Researcher: A tryptophan sits on a helix at this site of YafQ, an mRNA interferase from Pseudomonadota, and we have a 70-residue minibinder to go with it.

The target sequence is MNSKQKKAKLPRKSDHTKQFEKDWVSLSHSGRYDMRALKNTMQLLTANDEPLPAEYKDHELNGEWADHRECHVGGDFLLIYRADDKEVVFVRAGTHSELF

The binder starts as MKIITISELAKKADPDLYLYNNIILPPIESLKELNKTPFPKEDVKKLLPGYYTIRDKNGNKIKEIIVIKD

Here is the predicted structure of the unmutated complex.
Amino acid sequence: MNSKQKKAKLPRKSDHTKQFEKDWVSLSHSGRYDMRALKNTMQLLTANDEPLPAEYKDHELNGEWADHRECHVGGDFLLIYRADDKEVVFVRAGTHSELF
Amino acid sequence: MKIITISELAKKADPDLYLYNNIILPPIESLKELNKTPFPKEDVKKLLPGYYTIRDKNGNKIKEIIVIKD
Repeated sequence: MNSKQKKAKLPRKSDHTKQFEKDWVSLSHSGRYDMRALKNTMQLLTANDEPLPAEYKDHELNGEWADHRECHVGGDFLLIYRADDKEVVFVRAGTHSELF
Repeated sequence: MKIITISELAKKADPDLYLYNNIILPPIESLKELNKTPFPKEDVKKLLPGYYTIRDKNGNKIKEIIVIKD
């Protein structure tokens, strides 16, 4: 394990878009969404140590969302983000109908 | 910024201190409690890798660290 530390990535630095901030405020005010689950998902993506578990259905988007990824925080509650080895940027959060 | 493994951080457990995950989140008061982890050994063993700030019970910053997996 320790001998692979050089190949293991450091945790990503995180950032978010202005629209993500608006989404967060809106979702928080509605009271219908598990904001702790959203935060935990963001922590997993920031940790950068393993792919998200399969239940998150993490995948690439295409078209106007090229270079973005989507994962399922729970049910129809989605997180759209982009990431490379060093940084993760949280772009949108909400239901499928709200984001698409 | 100091890089430390989860196991090494657990050896430094201090019940009077707290670990705050430095994930950048929107500035909402409720987020303060979401990022906070008490610093006893058992809670540290469950941490995810990330950027953390160690603070005292009054909120004063002690140190910033990068936590990595063993």

What are your answers based on?

Modeller: The structures are computed, and their binding effects are estimates that no experiment has checked. Each mutant of the binder is compared with the reference, the best design so far.

Researcher: Is Pro49Glu good or bad for binding?

Modeller: Very bad, by prediction. The binder's loop proline rests against target Ala47 and Asp49. Glutamate still reaches Ala47 but brings a negative charge near Asp49, probably causing repulsion. Binder Lys69 also loses its salt bridge to target Glu50, and binder Tyr51 its hydrogen bond to the target backbone.

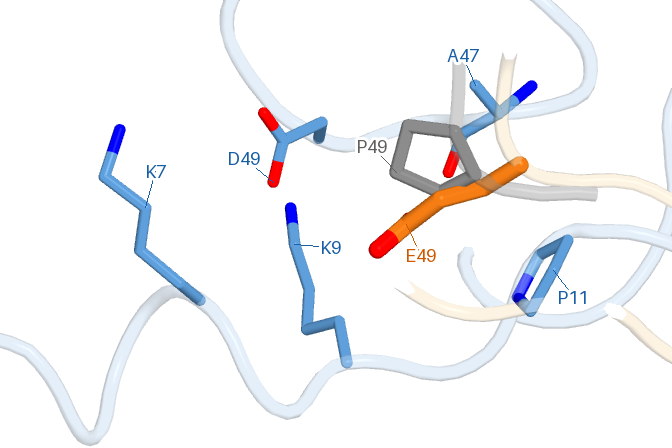
Pro49Glu near target Ala47 and Asp49, with the old side chain gray, the new one orange and target residues blue. The close-ups each come from a single predicted structure, whose polar contacts are dashed; the text goes by what most predictions agree on, which may be fewer bonds.

Researcher: If the reference acquires Asn35Thr and Gly50Ala, which way does binding move?

Modeller: Sharply downward, most likely. The original loop asparagine and strand glycine only graze target Lys39 and Pro11, respectively. The mutant cannot be placed reliably, so its contacts are unknown and neither replacement can be singled out.

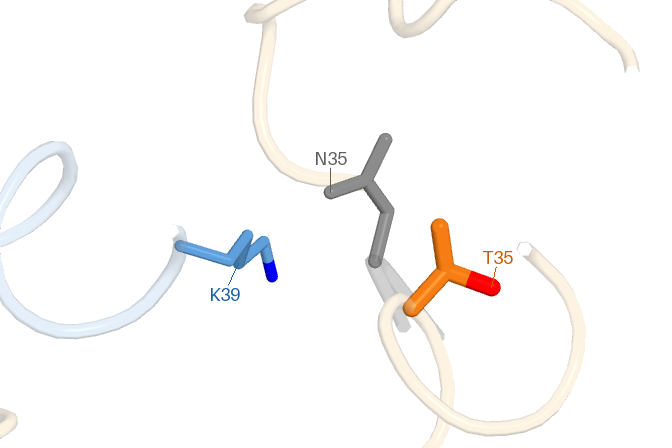
Asn35Thr near target Lys39, with the mutant laid onto the earlier pose.

Researcher: Would Ile24Pro with Lys61Ala improve, impair or maintain binding?

Modeller: The pair is predicted to improve it, and becomes the reference. Binder Ile24 hardly reaches target Ser14 and His16, whereas proline settles against both and its backbone hydrogen-bonds to His16. Binder Ile28 also gains target Ser28. Proline may hold the loop in a shape that suits this strand. Position 61 has no stable contact either way, but the replacements come together, so the credit is uncertain.

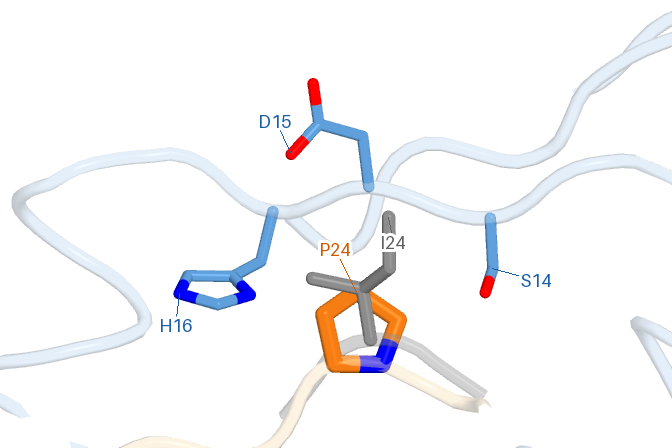
Ile24Pro beside target Ser14, Asp15 and His16.

Researcher: What would you anticipate from Pro26Asp?

Modeller: A decline in predicted binding. This loop proline lies against target His16, Glu21 and Trp24, while aspartate only brushes Trp24. A flexible, charged residue is probably a poor substitute for a ring between an aromatic side chain and an acid. Neighboring binder Leu25 also loses target Met42.

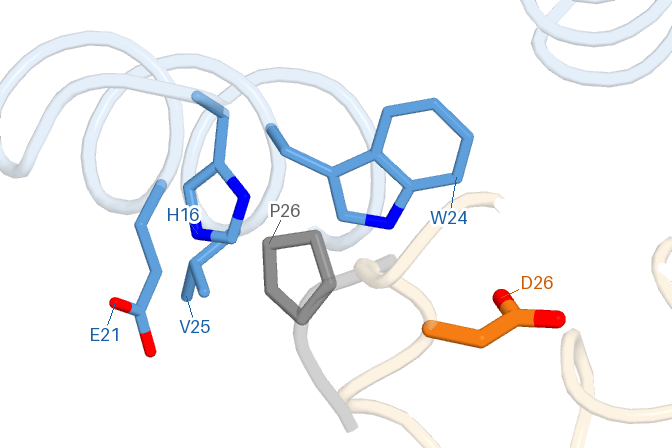
Pro26Asp among target His16, Glu21 and Trp24.

Researcher: Pro49Val with Tyr51Ala: good or bad?

Modeller: Very bad in the model. Valine keeps proline's contacts with target Ala47 and Asp49. Binder Tyr51, on a strand, covers target Pro11, Arg12 and Lys13 and hydrogen-bonds to the Pro11 backbone, whereas alanine scarcely reaches Pro11. That loss is a plausible cause, though valine may contribute.

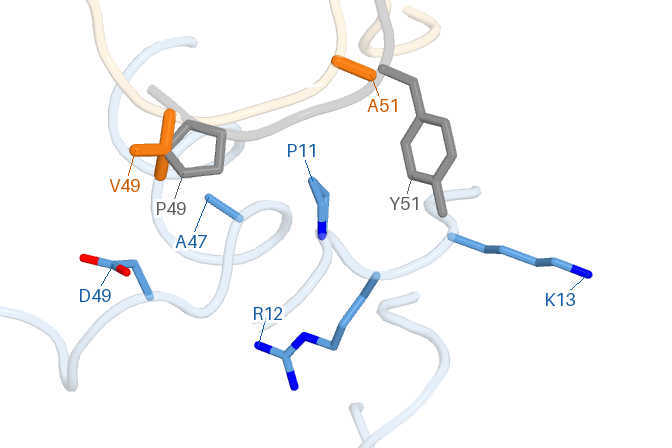
Pro49Val and Tyr51Ala with target Pro11, Arg12, Lys13, Ala47 and Asp49.

Researcher: Where does binding go with Tyr51Asn alone?

Modeller: Downward, the prediction says. Asparagine can form hydrogen bonds, but here it holds no lasting target contact. It probably lacks the reach and broad face that let tyrosine span target Pro11 to Lys13.

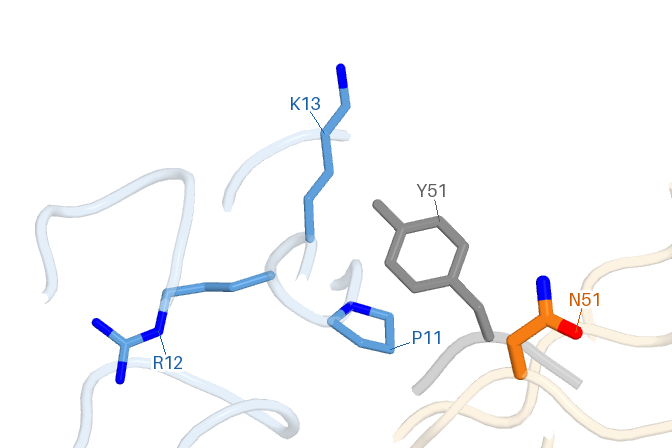
Tyr51Asn opposite target Pro11, Arg12 and Lys13.

Researcher: What is your estimate for Gly50Ser?

Modeller: It likely maintains binding, and the reference stays. Glycine skims target Pro11, and serine adds only a light touch on target Thr46. Binder Tyr51 loses its hydrogen bond at no evident cost, suggesting that its ring packing matters more.

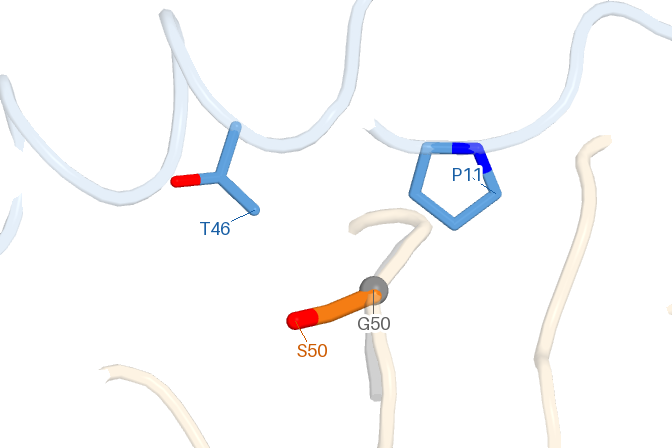
Gly50Ser near target Pro11 and Thr46.

Researcher: And if you tried Ile23Met with Asn35Pro?

Modeller: I would expect essentially no change in binding, so neither is kept. In the binder's loop, methionine retains isoleucine's contacts with target Met42 and Gln43 but drops Thr46. Proline sits more firmly on target Lys39 than asparagine does, while binder Pro24 loses its hydrogen bond. Gains and losses may cancel.

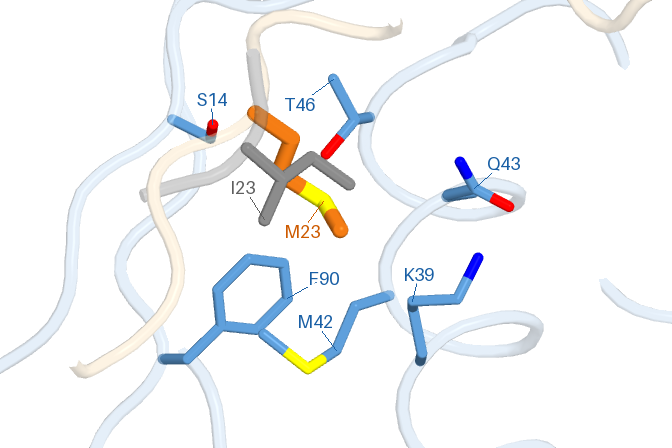
Ile23Met near target Met42, Gln43 and Thr46.

Researcher: Are Pro24Val and Tyr51Asn good or bad together?

Modeller: Very bad, as computed. Valine still touches target His16, but gives up proline's packing on target Ser14, and the backbone hydrogen bond shifts from His16 to Ser14. Asparagine merely grazes target Arg12 and Lys13. The drop exceeds that of Tyr51Asn alone, which suggests that proline at binder position 24 helps.

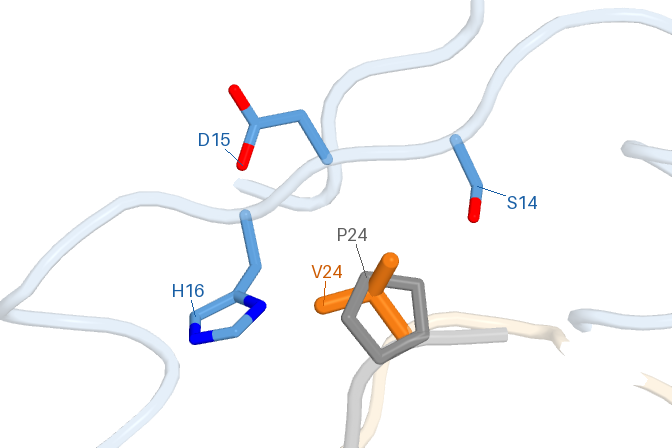
Pro24Val beside target Ser14, Asp15 and His16.

Researcher: Suppose the reference takes Leu25Ile and Tyr51Ala. Which direction then?

Modeller: Downward, most likely. Binder Leu25 bridges target Trp24 and Met42, while isoleucine, branching closer to the backbone, reaches only Trp24. Alanine retains none of the tyrosine's stable contacts. Either loss could be responsible.

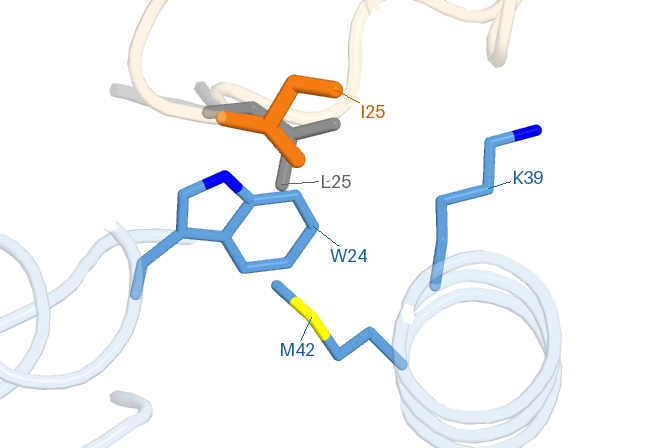
Leu25Ile with target Trp24, Lys39 and Met42.

Researcher: Does Leu34Glu improve, impair or maintain binding?

Modeller: It likely impairs it. This loop leucine nestles against target Trp24, Arg36 and Lys39, and its backbone hydrogen-bonds to Lys39. Glutamate keeps only the hydrogen bond. Two basic neighbors might seem to invite an acid, but no salt bridge appears. They probably serve as nonpolar surface, through their long carbon chains.

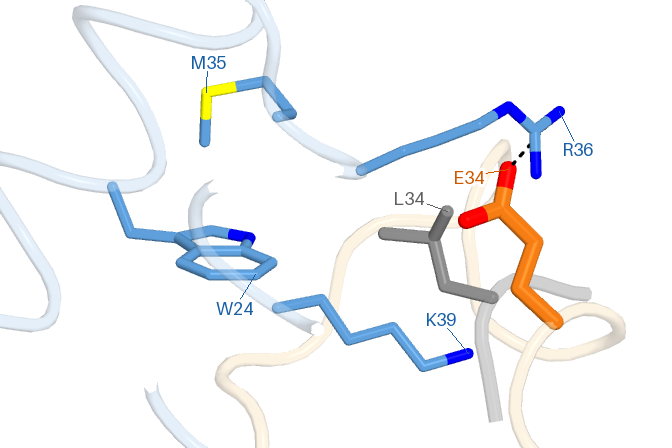
Leu34Glu among target Trp24, Arg36 and Lys39.

Researcher: What do you anticipate from Leu34Ala?

Modeller: A predicted decline. Alanine keeps no consistent target contact, not even the hydrogen bond. It is nonpolar, but apparently too short to fill leucine's place.

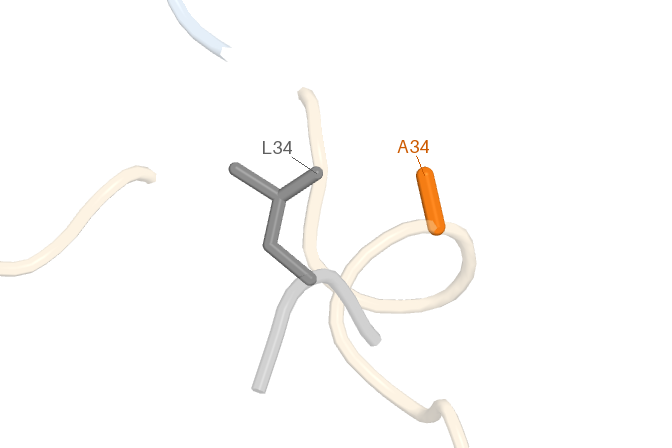
Leu34Ala, with the old binder laid onto the new pose and no target residue close enough to draw.

Researcher: Val44Thr: good or bad?

Modeller: Good, by prediction, and it joins the reference. Threonine is shaped like valine, with a hydroxyl in place of a methyl. Neither holds any contact with the target from this loop position, so the contacts leave the gain unexplained.

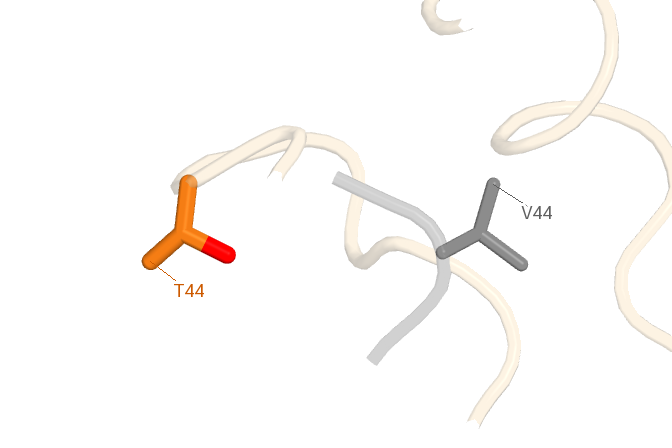
Val44Thr, with the old binder laid onto the new pose and no target residue close enough to draw.

Researcher: If this reference acquires Leu34Ala, where does binding move?

Modeller: Far downward, in the model. The backbone hydrogen bond to target Lys39 survives this time, but the packing on target Trp24, Arg36 and Lys39 is gone. That points again to leucine's bulk, though it does not explain the steeper fall.

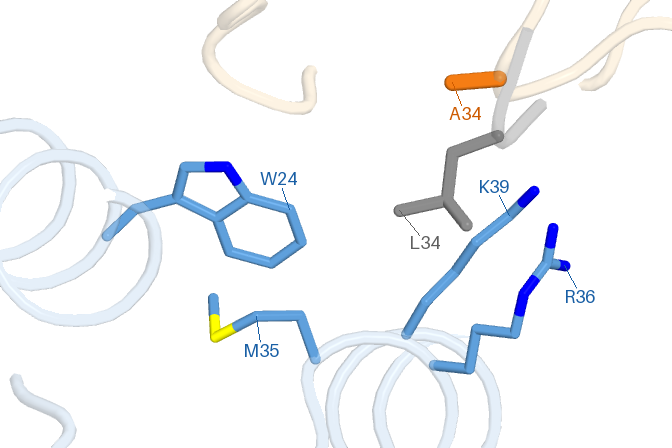
Leu34Ala among target Trp24, Arg36 and Lys39.

Researcher: How would you estimate the effect of Asn21Met?

Modeller: It likely impairs binding severely. The binder's strand asparagine only lightly meets target Lys39 and Gln43, while methionine presses against Gln43 and Thr46. The added contact offers no explanation for the drop.

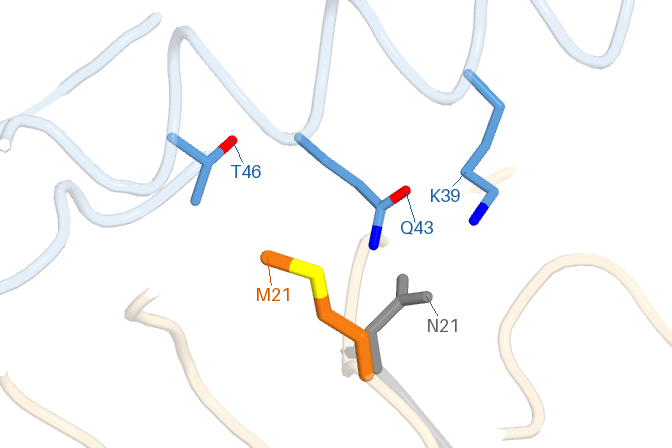
Asn21Met near target Lys39, Gln43 and Thr46.

Researcher: What outcome would you expect from Ile68Phe?

Modeller: A large decline in predicted binding. The strand isoleucine skirts target Leu10 and Pro11, whereas phenylalanine leans on target Ala8. Binder Tyr51 loses its hydrogen bond and binder Lys69 its packing on target Asp49, so the larger ring may unsettle this edge of the interface.

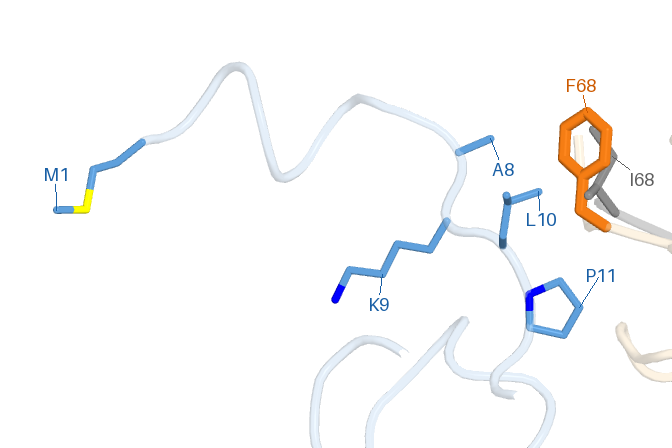
Ile68Phe near target Ala8, Leu10 and Pro11.

Researcher: Which design comes out best overall?

Modeller: The one carrying Ile24Pro, Lys61Ala and Val44Thr. It is predicted to bind far better than the start, with a confidently modelled interface.

Its sequence is MKIITISELAKKADPDLYLYNNIPLPPIESLKELNKTPFPKEDTKKLLPGYYTIRDKNGNAIKEIIVIKD

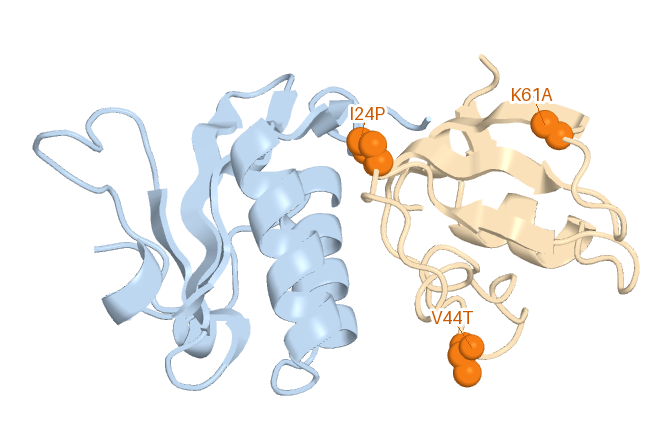
The final complex, with the target pale blue, the binder pale orange and side chains that differ from the start as orange spheres.

Researcher: So what does this target want from a binder?

Modeller: The predictions favor a largely nonpolar loop around target Trp24, formed by binder Leu25, Pro26, Leu31 and Leu34, with Ile23 beside target Met42. They support proline at binder position 26, a full-sized hydrophobic side chain at 34 and, less directly, proline at 24 against target Ser14 and His16.

On the other side, they favor tyrosine's broad ring at binder position 51, across target Pro11 to Lys13, and proline at 49, with binder Lys69 paired to target Glu50. Threonine at binder position 44 helps for no visible reason.

They argue against acids at binder positions 26, 34 and 49, small side chains at 34 and 51, methionine at 21 and phenylalanine at 68.